The target is a bacterial insulinase family protein, with this sequence: MKFARTIRFDKSDLNIFPVAAEEGELALVGTFSFSNIQSQDLKGKVKQAFSNGFIGCSSFGYSTLVSLVKVNEDDLIKLKHNVGQYFIEHYGAPSKAIAEKAASEEINFMSDLCKDHELGSLLSVSREWSEEGIKERFRTLPKAESCAEQKIWTVVDED

The binder is a nanobody, which starts as: EVQLVESGGGLVQPGGSLTLSCAASGFTFFIKKMAWYRQAPGKKRELVAGINAIGEQDYMDSVKGRFTISRDNAKNSVYLQMNSLRAEDTAVYYCATHKRGRPGSGQVWGQGTLVTVSS

Predicted starting complex, target first:
């Protein structure tokens, strides 16, 4: 089945996020991780994580990019358990059953996002606050072998 | 099928107290920020109190020290304890949360519960 793993082309994530994910972590969209942040604290590296971060589920650090990969059901079962424990420890989940149900919902959201794209595709996210809540946008980038020269990245980012 | 159902409103004298309740269903409650808003006739809806996923609270200035927001993640419920009520607290009170950031995202509201502070 299609899913996502963290990937990076350079060391930028290490400098812009409070905690950067390693390469190759199973990833979630990670919007839930901003439920604990007060709006006055949304600055610097925390704001960058909100704006552009997927969450890696080994470190629970952030990555600007994920790649679409094949995973098996056993990988997702282990992921559900790991994310469920994270919800118990850091988000006040009232039971293991409720925590793992929430983990399954996050996994399903990421899986649904991935199924519309080809294996090896790169995804990025952007978030902003709006009057109606958090808006998220996902963009597909060319596969790694066709990266860098593309108009989108080269034209927009000089720094 | 996200639902928020407010209750506990009513008529109360100035200086009195009320407890509002909000029962939530159809979403993962423990991970969401929750809030109470209120709307008086002819006025815009305003944020009264908020509580994040780990229980950190915030309040508008005019209710600080009088109102207390709380949550019970096992019961999927949010509460607003309102003490030392004043005439200007008269409003319909709404429980709210935010949807996830896909198309159709936005605030989700209950139908509201009326609080009337009058002698």
């Amino acid at each position: 089945m299609k899913f996502a793993r963290t990937i990076r082309f350079d060391k930028s994530d290490l400098n812009i996020f409070p905690v950067a994910a390693e390469e190759g972590e199973l990833a979630l969209v990670g919007t839930f991780s901003f439920s604990n942040i007060q709006s006055q604290d949304l600055k610097g590296k925390v704001k960058q994580a909100f704006s552009n971060g997927f969450i890696g589920c080994s470190s629970f650090g952030y990555s600007t990019l994920v790649s679409l990969v094949k995973v098996n059901e056993d990988d997702l079962i282990k992921l559900k358990h790991n994310v469920g424990q994270y919800f118990i420890e850091h988000y006040g989940a009232p039971s293991k059953a409720i925590a793992e149900k929430a983990a399954s919902e996050e996994i399903n959201f990421m899986s649904d996002l991935c199924k519309d794209h080809e294996l090896g595709s790169l995804l990025s996210v952007s978030r902003e606050w709006s009057e109606e809540g958090i808006k998220e946008r996902f963009r597909t980038l060319p596969k790694a072998e066709s990266c860098a020269e593309q108009k989108i990245w080269t034209v927009v980012d000089e720094d | 099928e996200v639902q928020l159902v407010e209750s506990g409103g009513g008529l109360v004298q100035p200086g009195g107290s009320l407890t509002l309740s909000c029962a939530a269903s159809g979403f993962t409650f423990f991970i969401k920020k929750m809030a109470w808003y209120r709307q008086a006739p002819g006025k815009k809806r305003e944020l009264v109190a908020g509580i994040n996923a780990i229980g950190e609270q915030d309040y508008m200035d005019s209710v600080k020290g009088r109102f207390t927001i709380s949550r019970d993640n096992a019961k999927n419920s949010v509460y607003l304890q309102m003490n030392s009520l004043r005439a200007e607290d008269t409003a319909v009170y709404y429980c709210a949360t935010h949807k996830r950031g896909r198309p159709g995202s936005g605030q989700v509201w209950g139908q509201g519960t009326l609080v009337t502070v009058s002698s």

Numbering runs sequentially along each chain, not by an antibody scheme. Both the structures and the effects on binding are computed, not measured, and may be mistaken.

The nanobody meets the target with all three CDRs. In CDR1, F30 and I31 lie against a largely nonpolar patch around target F87 and Y91. CDR2 sits beside the polar loop that carries target N36. CDR3 reaches from target E106 and F109, on a helix, to the loop at target E132, which leads into a strand.

## Trial 1: F30S/E56K/H98W

F30S/E56K/H98W ranks far lower than the starting design, our first baseline. Binder F30 originally rests against target F87, Y91, G92, A93, P94, I98 and A102, while binder E56 only grazes the target and H98 leans on target G133. The variant cannot be placed reliably, so it has no contacts to compare. Losing the phenyl ring is a plausible cause, but the three mutations cannot be separated.

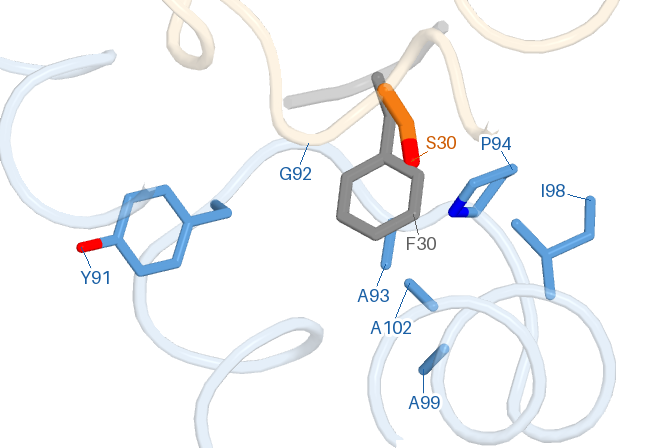
F30S beside target Y91, P94 and I98, with the old side chain gray, the new one orange and target residues blue. Here and below, any dashes link polar atoms that lie close in one sampled model; the text counts only contacts that most of the models share.

## Trial 2: F30Y

F30Y on its own is predicted to be strongly deleterious. Tyrosine keeps the ring that lay against target F87, Y91 and P94 and adds only a hydroxyl, yet no convincing binding mode remains. The pocket probably has neither the room nor a hydrogen-bonding partner for that oxygen.

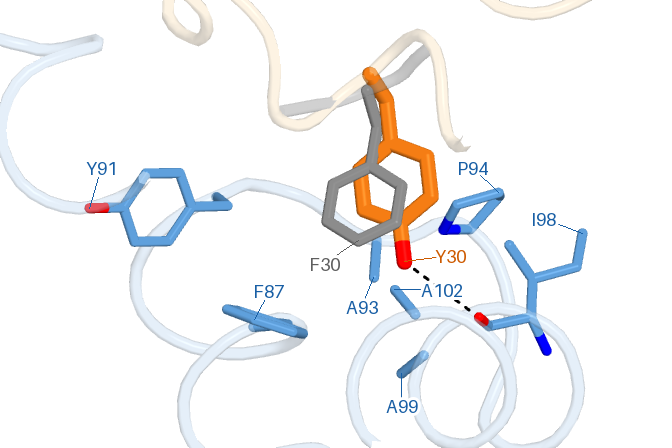
F30Y among target F87, Y91, P94 and A102.

## Trial 3: E56G/G101K/Q107R

E56G/G101K/Q107R is predicted to be neutral, and the baseline stays. Binder positions 56 and 101 have little contact with the target before or after. R107 keeps the glutamine's main-chain hydrogen bond to target E132 and adds a bond to the backbone of target E131. Elsewhere, hydrogen bonds are both gained and lost, and they may simply cancel.

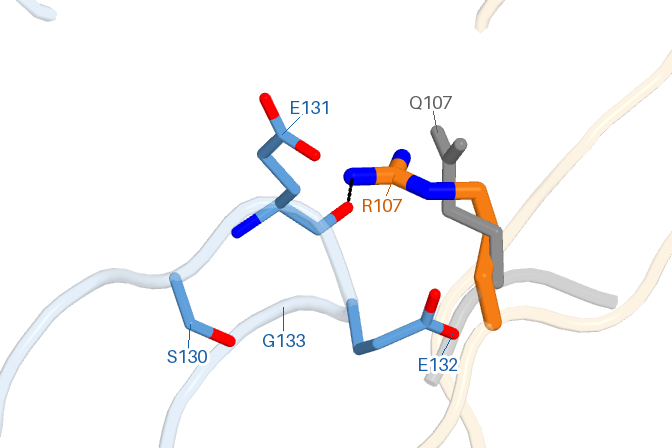
Q107R alongside target S130 through G133.

## Trial 4: F30R

With F30R, the nanobody is much less likely to bind, by the model. No dependable pose emerges to replace the phenylalanine's packing. Arginine is long and charged, and burying it against target F87, P94 and A102 would presumably strip away its water for little return.

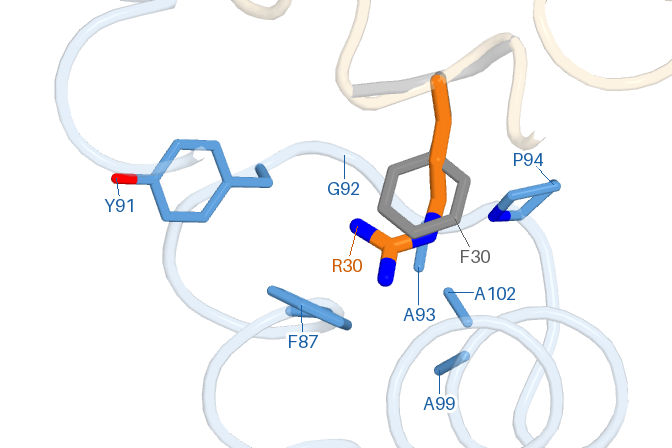
F30R, laid onto the earlier design's pose, near target F87, Y91 and P94.

## Trial 5: P103N/S105H

P103N/S105H ranks higher and becomes the baseline. Binder P103 had no lasting contact, and S105 only brushed the target. Now N103 and H105 make main-chain hydrogen bonds with target E136 and I134 respectively, and the histidine rests on target T31.

The pose shifts, giving up CDR3 contacts from H98, R102 and G106. Pairing with the target strand seems to be worth that price. Proline has no amide hydrogen and restricts the backbone, so removing it may let the loop lie along the strand, although neither mutation is tested alone.

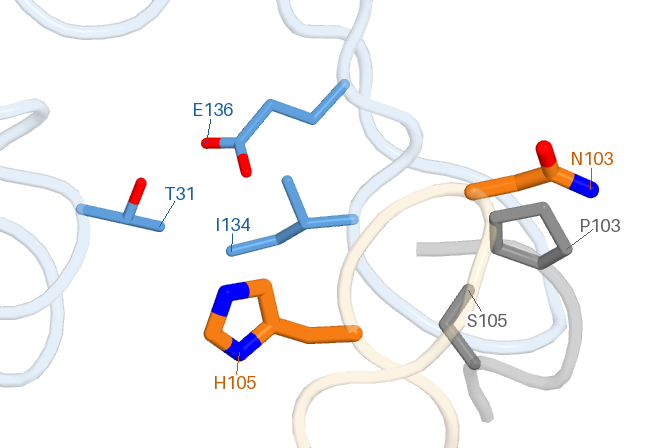
S105H and P103N with target T31, I134 and E136, the old binder laid onto the new pose.

## Trial 6: F30E/D58G/R100N

Predicted binding is far weaker with F30E/D58G/R100N. The complex is too uncertain to read, but the old contacts suggest two costs. Glutamate brings a charge to the nonpolar pocket, and asparagine cannot reproduce the salt bridge from binder R100 to target E106. Binder D58, which only skims target Q38, has less to lose.

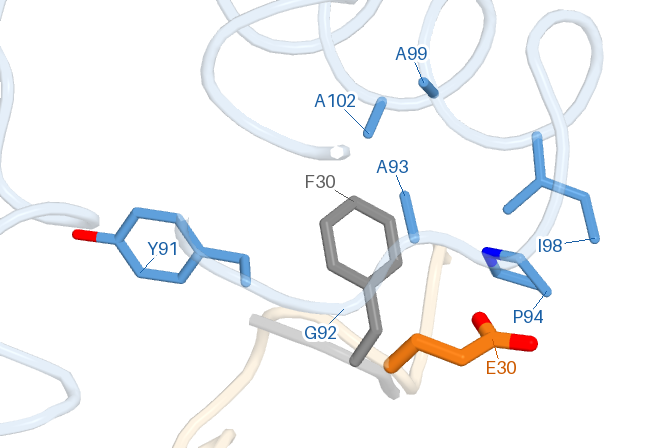
F30E near target Y91, P94, I98 and A102.

## Trial 7: F30M/N103M/H105S

F30M/N103M/H105S is expected to hurt badly. Of the phenylalanine's partners, M30 retains only target F87 and A93. M103 lets go of target E136, and S105 still bonds to the backbone of target I134 but loses the packing against target T31. New contacts elsewhere, including a salt bridge from binder R102 to target D116, do not compensate. A flexible hydrophobic chain looks like a poor substitute for the ring, though the CDR3 mutations may share the blame.

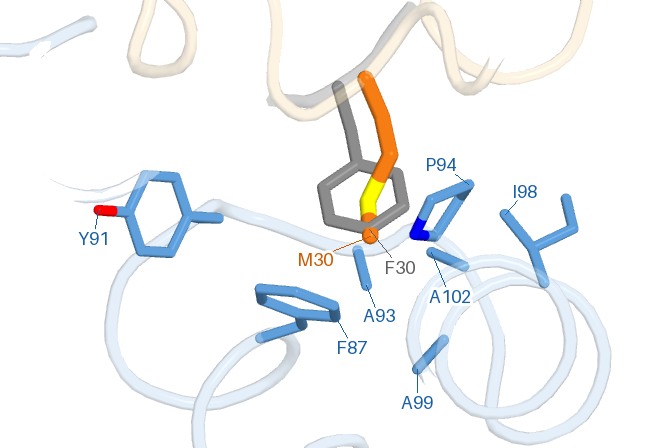
F30M with target F87, Y91, A93 and P94.

## Trial 8: A53Y

The single mutation A53Y ranks far lower than the baseline. The alanine sits against target Y91 and hydrogen-bonds through its backbone to target N36. Tyrosine still touches both, but its binder neighbours N52 and I54 lose their hydrogen bonds to N36, and I54 loses its packing there too. The likely reading is that a bulky ring pries CDR2 away from the loop.

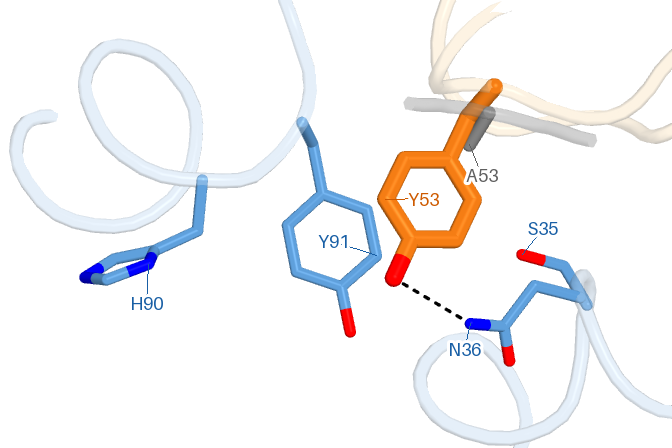
A53Y beside target S35, N36, H90 and Y91.

## Trial 9: N52T

N52T is predicted to be beneficial and is carried forward. Threonine gives up the asparagine's hydrogen bond to the backbone of target N36, but extends the packing from N36 to target Q38. Around it, binder K33 regains its contacts with target S35 and I37, and binder A53 forms a main-chain bond with S35. The compact, branched side chain appears to seat this region better, at the cost of a bond of its own.

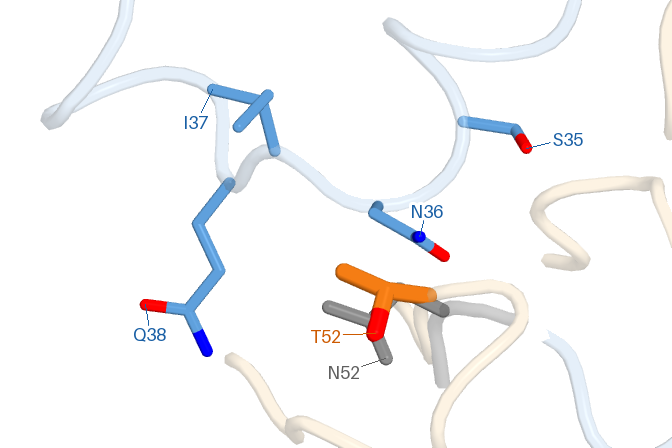
N52T against target S35 through Q38.

## Trial 10: T28S/H105L/Q107R

Predicted binding is stronger with T28S/H105L/Q107R, which becomes the baseline. Binder S28 keeps the hydrogen bond to target E105 while losing contact with target A102. Binder L105 preserves the histidine's main-chain bond and its packing against target T31 and I134, and R107 again reaches the backbone of target E131. Meanwhile, binder R100 moves its salt bridge from target E106 to E136 and bonds to target T31.

Leucine may suit the nonpolar surface of I134 better than histidine does. Q107R was also part of a neutral set in trial 3, and no single mutation can be credited here.

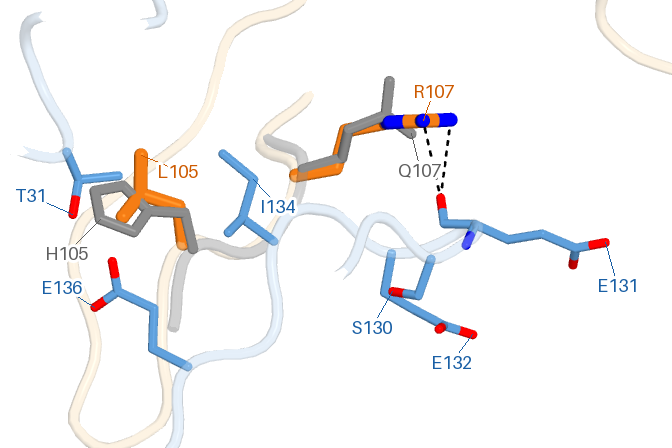
H105L and Q107R with target T31, E131, E132 and I134.

## Trial 11: H98K

H98K ranks about level with the baseline and is not kept. The histidine now only brushes target W129, E132 and G133. Lysine settles against G133, and binder F30 recovers its contact with target G92, but these small additions seem to count for little.

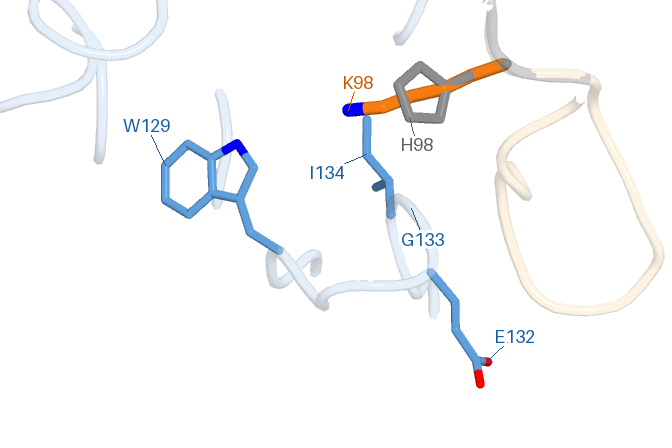
H98K near target W129, E132, G133 and I134.

## Trial 12: K33R/A53S

K33R/A53S makes the design less likely to bind, by the model. Binder K33 lies against target S35 and bonds to the backbone of target I37, whereas arginine makes only glancing contact. Binder S53 bonds to target N36 but loses the alanine's contacts with target S35 and Y91. The charge at position 33 is unchanged, so the broader guanidinium may be a poor fit, although the serine could also contribute.

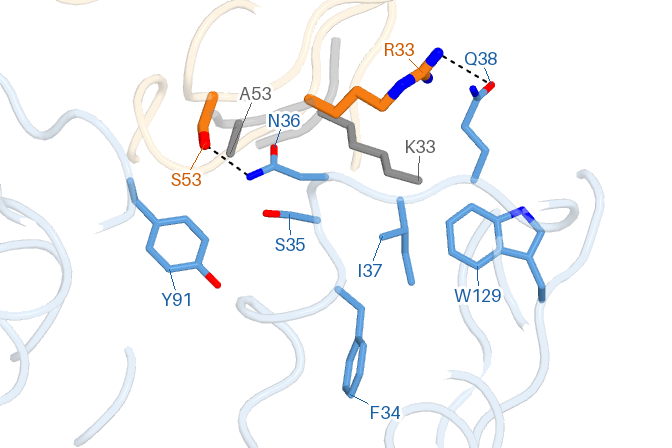
K33R and A53S around target S35, N36, I37 and Y91.

## Trial 13: I31L/K32Y/A53S

I31L/K32Y/A53S is expected neither to help nor to hurt, so the baseline holds. Binder L31 matches the isoleucine's contacts with target F32, F87, Y91 and S35. Binder Y32 leans on S35, which the lysine hardly reached, but K33 loses its own packing there. S53 again trades the main-chain bond to target S35 for bonds to N36. The contacts look redistributed, with no net gain.

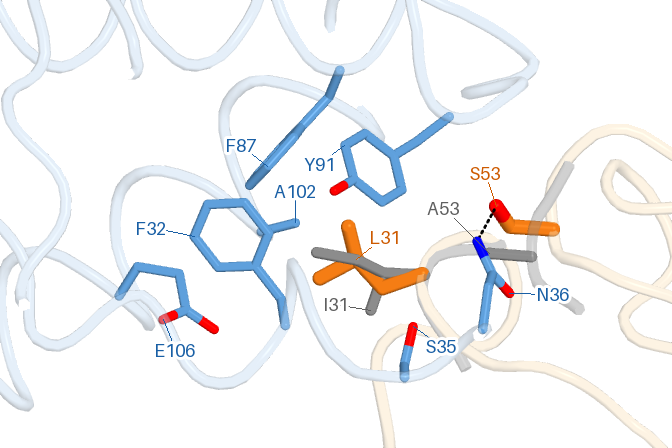
I31L and A53S with target F32, S35, N36, F87 and Y91.

## Trial 14: D58W/G104D/R107P

D58W/G104D/R107P is predicted to be severely deleterious. Binder positions 58 and 104 remain on the fringe of the interface. P107 touches target E132 but loses the arginine's hydrogen bonds to the backbone of E131 and E132. Proline cannot donate a hydrogen bond, which makes it the natural suspect, though replacing a flexible glycine with aspartate near target E136 could be costly too.

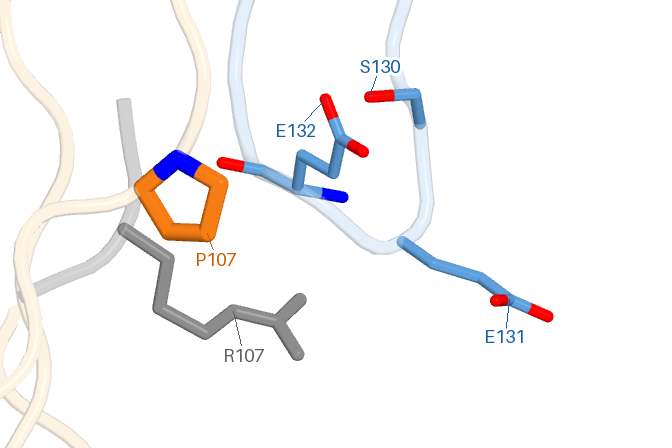
R107P beside target S130, E131 and E132.

## Trial 15: I31L/A53S/G106T

I31L/A53S/G106T ranks higher and becomes the baseline. Binder L31 keeps the isoleucine's partners, and T106, like the glycine, only grazes target E132. This time S53 retains the main-chain bond to target S35 and adds hydrogen bonds to the S35 side chain and the backbone of S35 and N36. It no longer rests on target Y91, and binder I54 loses its bond to N36, but binder T52 gains contact with target I37.

The serine's network is an attractive explanation. However, A53S also appears in a deleterious set and a neutral one, so any benefit probably depends on the accompanying mutations.

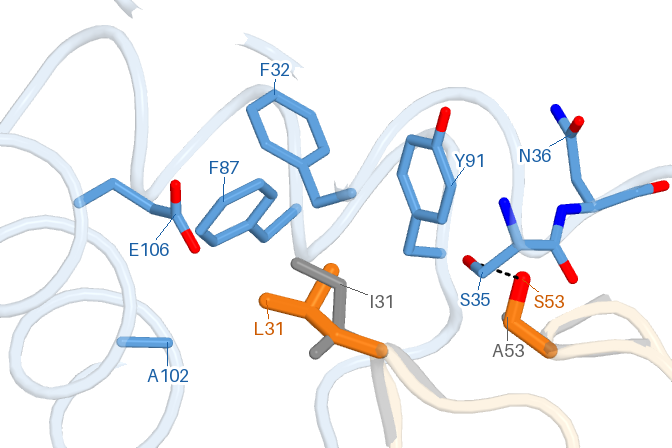
I31L and A53S among target F32, S35, N36, F87 and Y91.

## The resulting design

The best design carries T28S/I31L/N52T/A53S/P103N/S105L/G106T/Q107R. It ranks far higher than the start, and its interface is predicted with confidence.

Its sequence is: EVQLVESGGGLVQPGGSLTLSCAASGFSFFLKKMAWYRQAPGKKRELVAGITSIGEQDYMDSVKGRFTISRDNAKNSVYLQMNSLRAEDTAVYYCATHKRGRNGLTRVWGQGTLVTVSS

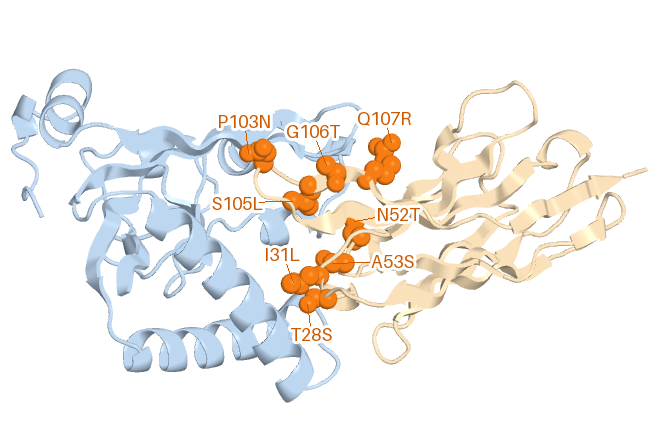
The whole final complex, with the target pale blue, the binder pale orange and side chains that differ from the start as orange spheres.

## What this target wants

The predictions favor phenylalanine at binder position 30, in the pocket around target F87, Y91, P94 and I98. Tyrosine and arginine each rank far lower on their own, as do the combinations containing serine, glutamate or methionine. Next door, isoleucine and leucine both fit binder position 31.

Along target S35 to Q38, they favor compact binder side chains that allow a close approach to the backbone: threonine at 52 and alanine or serine at 53, with lysine retained at 33. A bulky ring at 53 is best avoided.

In CDR3, they favor main-chain pairing of binder 103, 105 and 107 with target E136, I134 and E132. Asparagine, leucine and arginine fill those positions in the best design, with the leucine covering target T31 and I134 and binder R100 supplying a salt bridge nearby. Designs with proline at 103 or 107 rank below their counterparts, though other mutations accompany it in both comparisons. The safer choice along this stretch is a residue that leaves the backbone free to hydrogen-bond.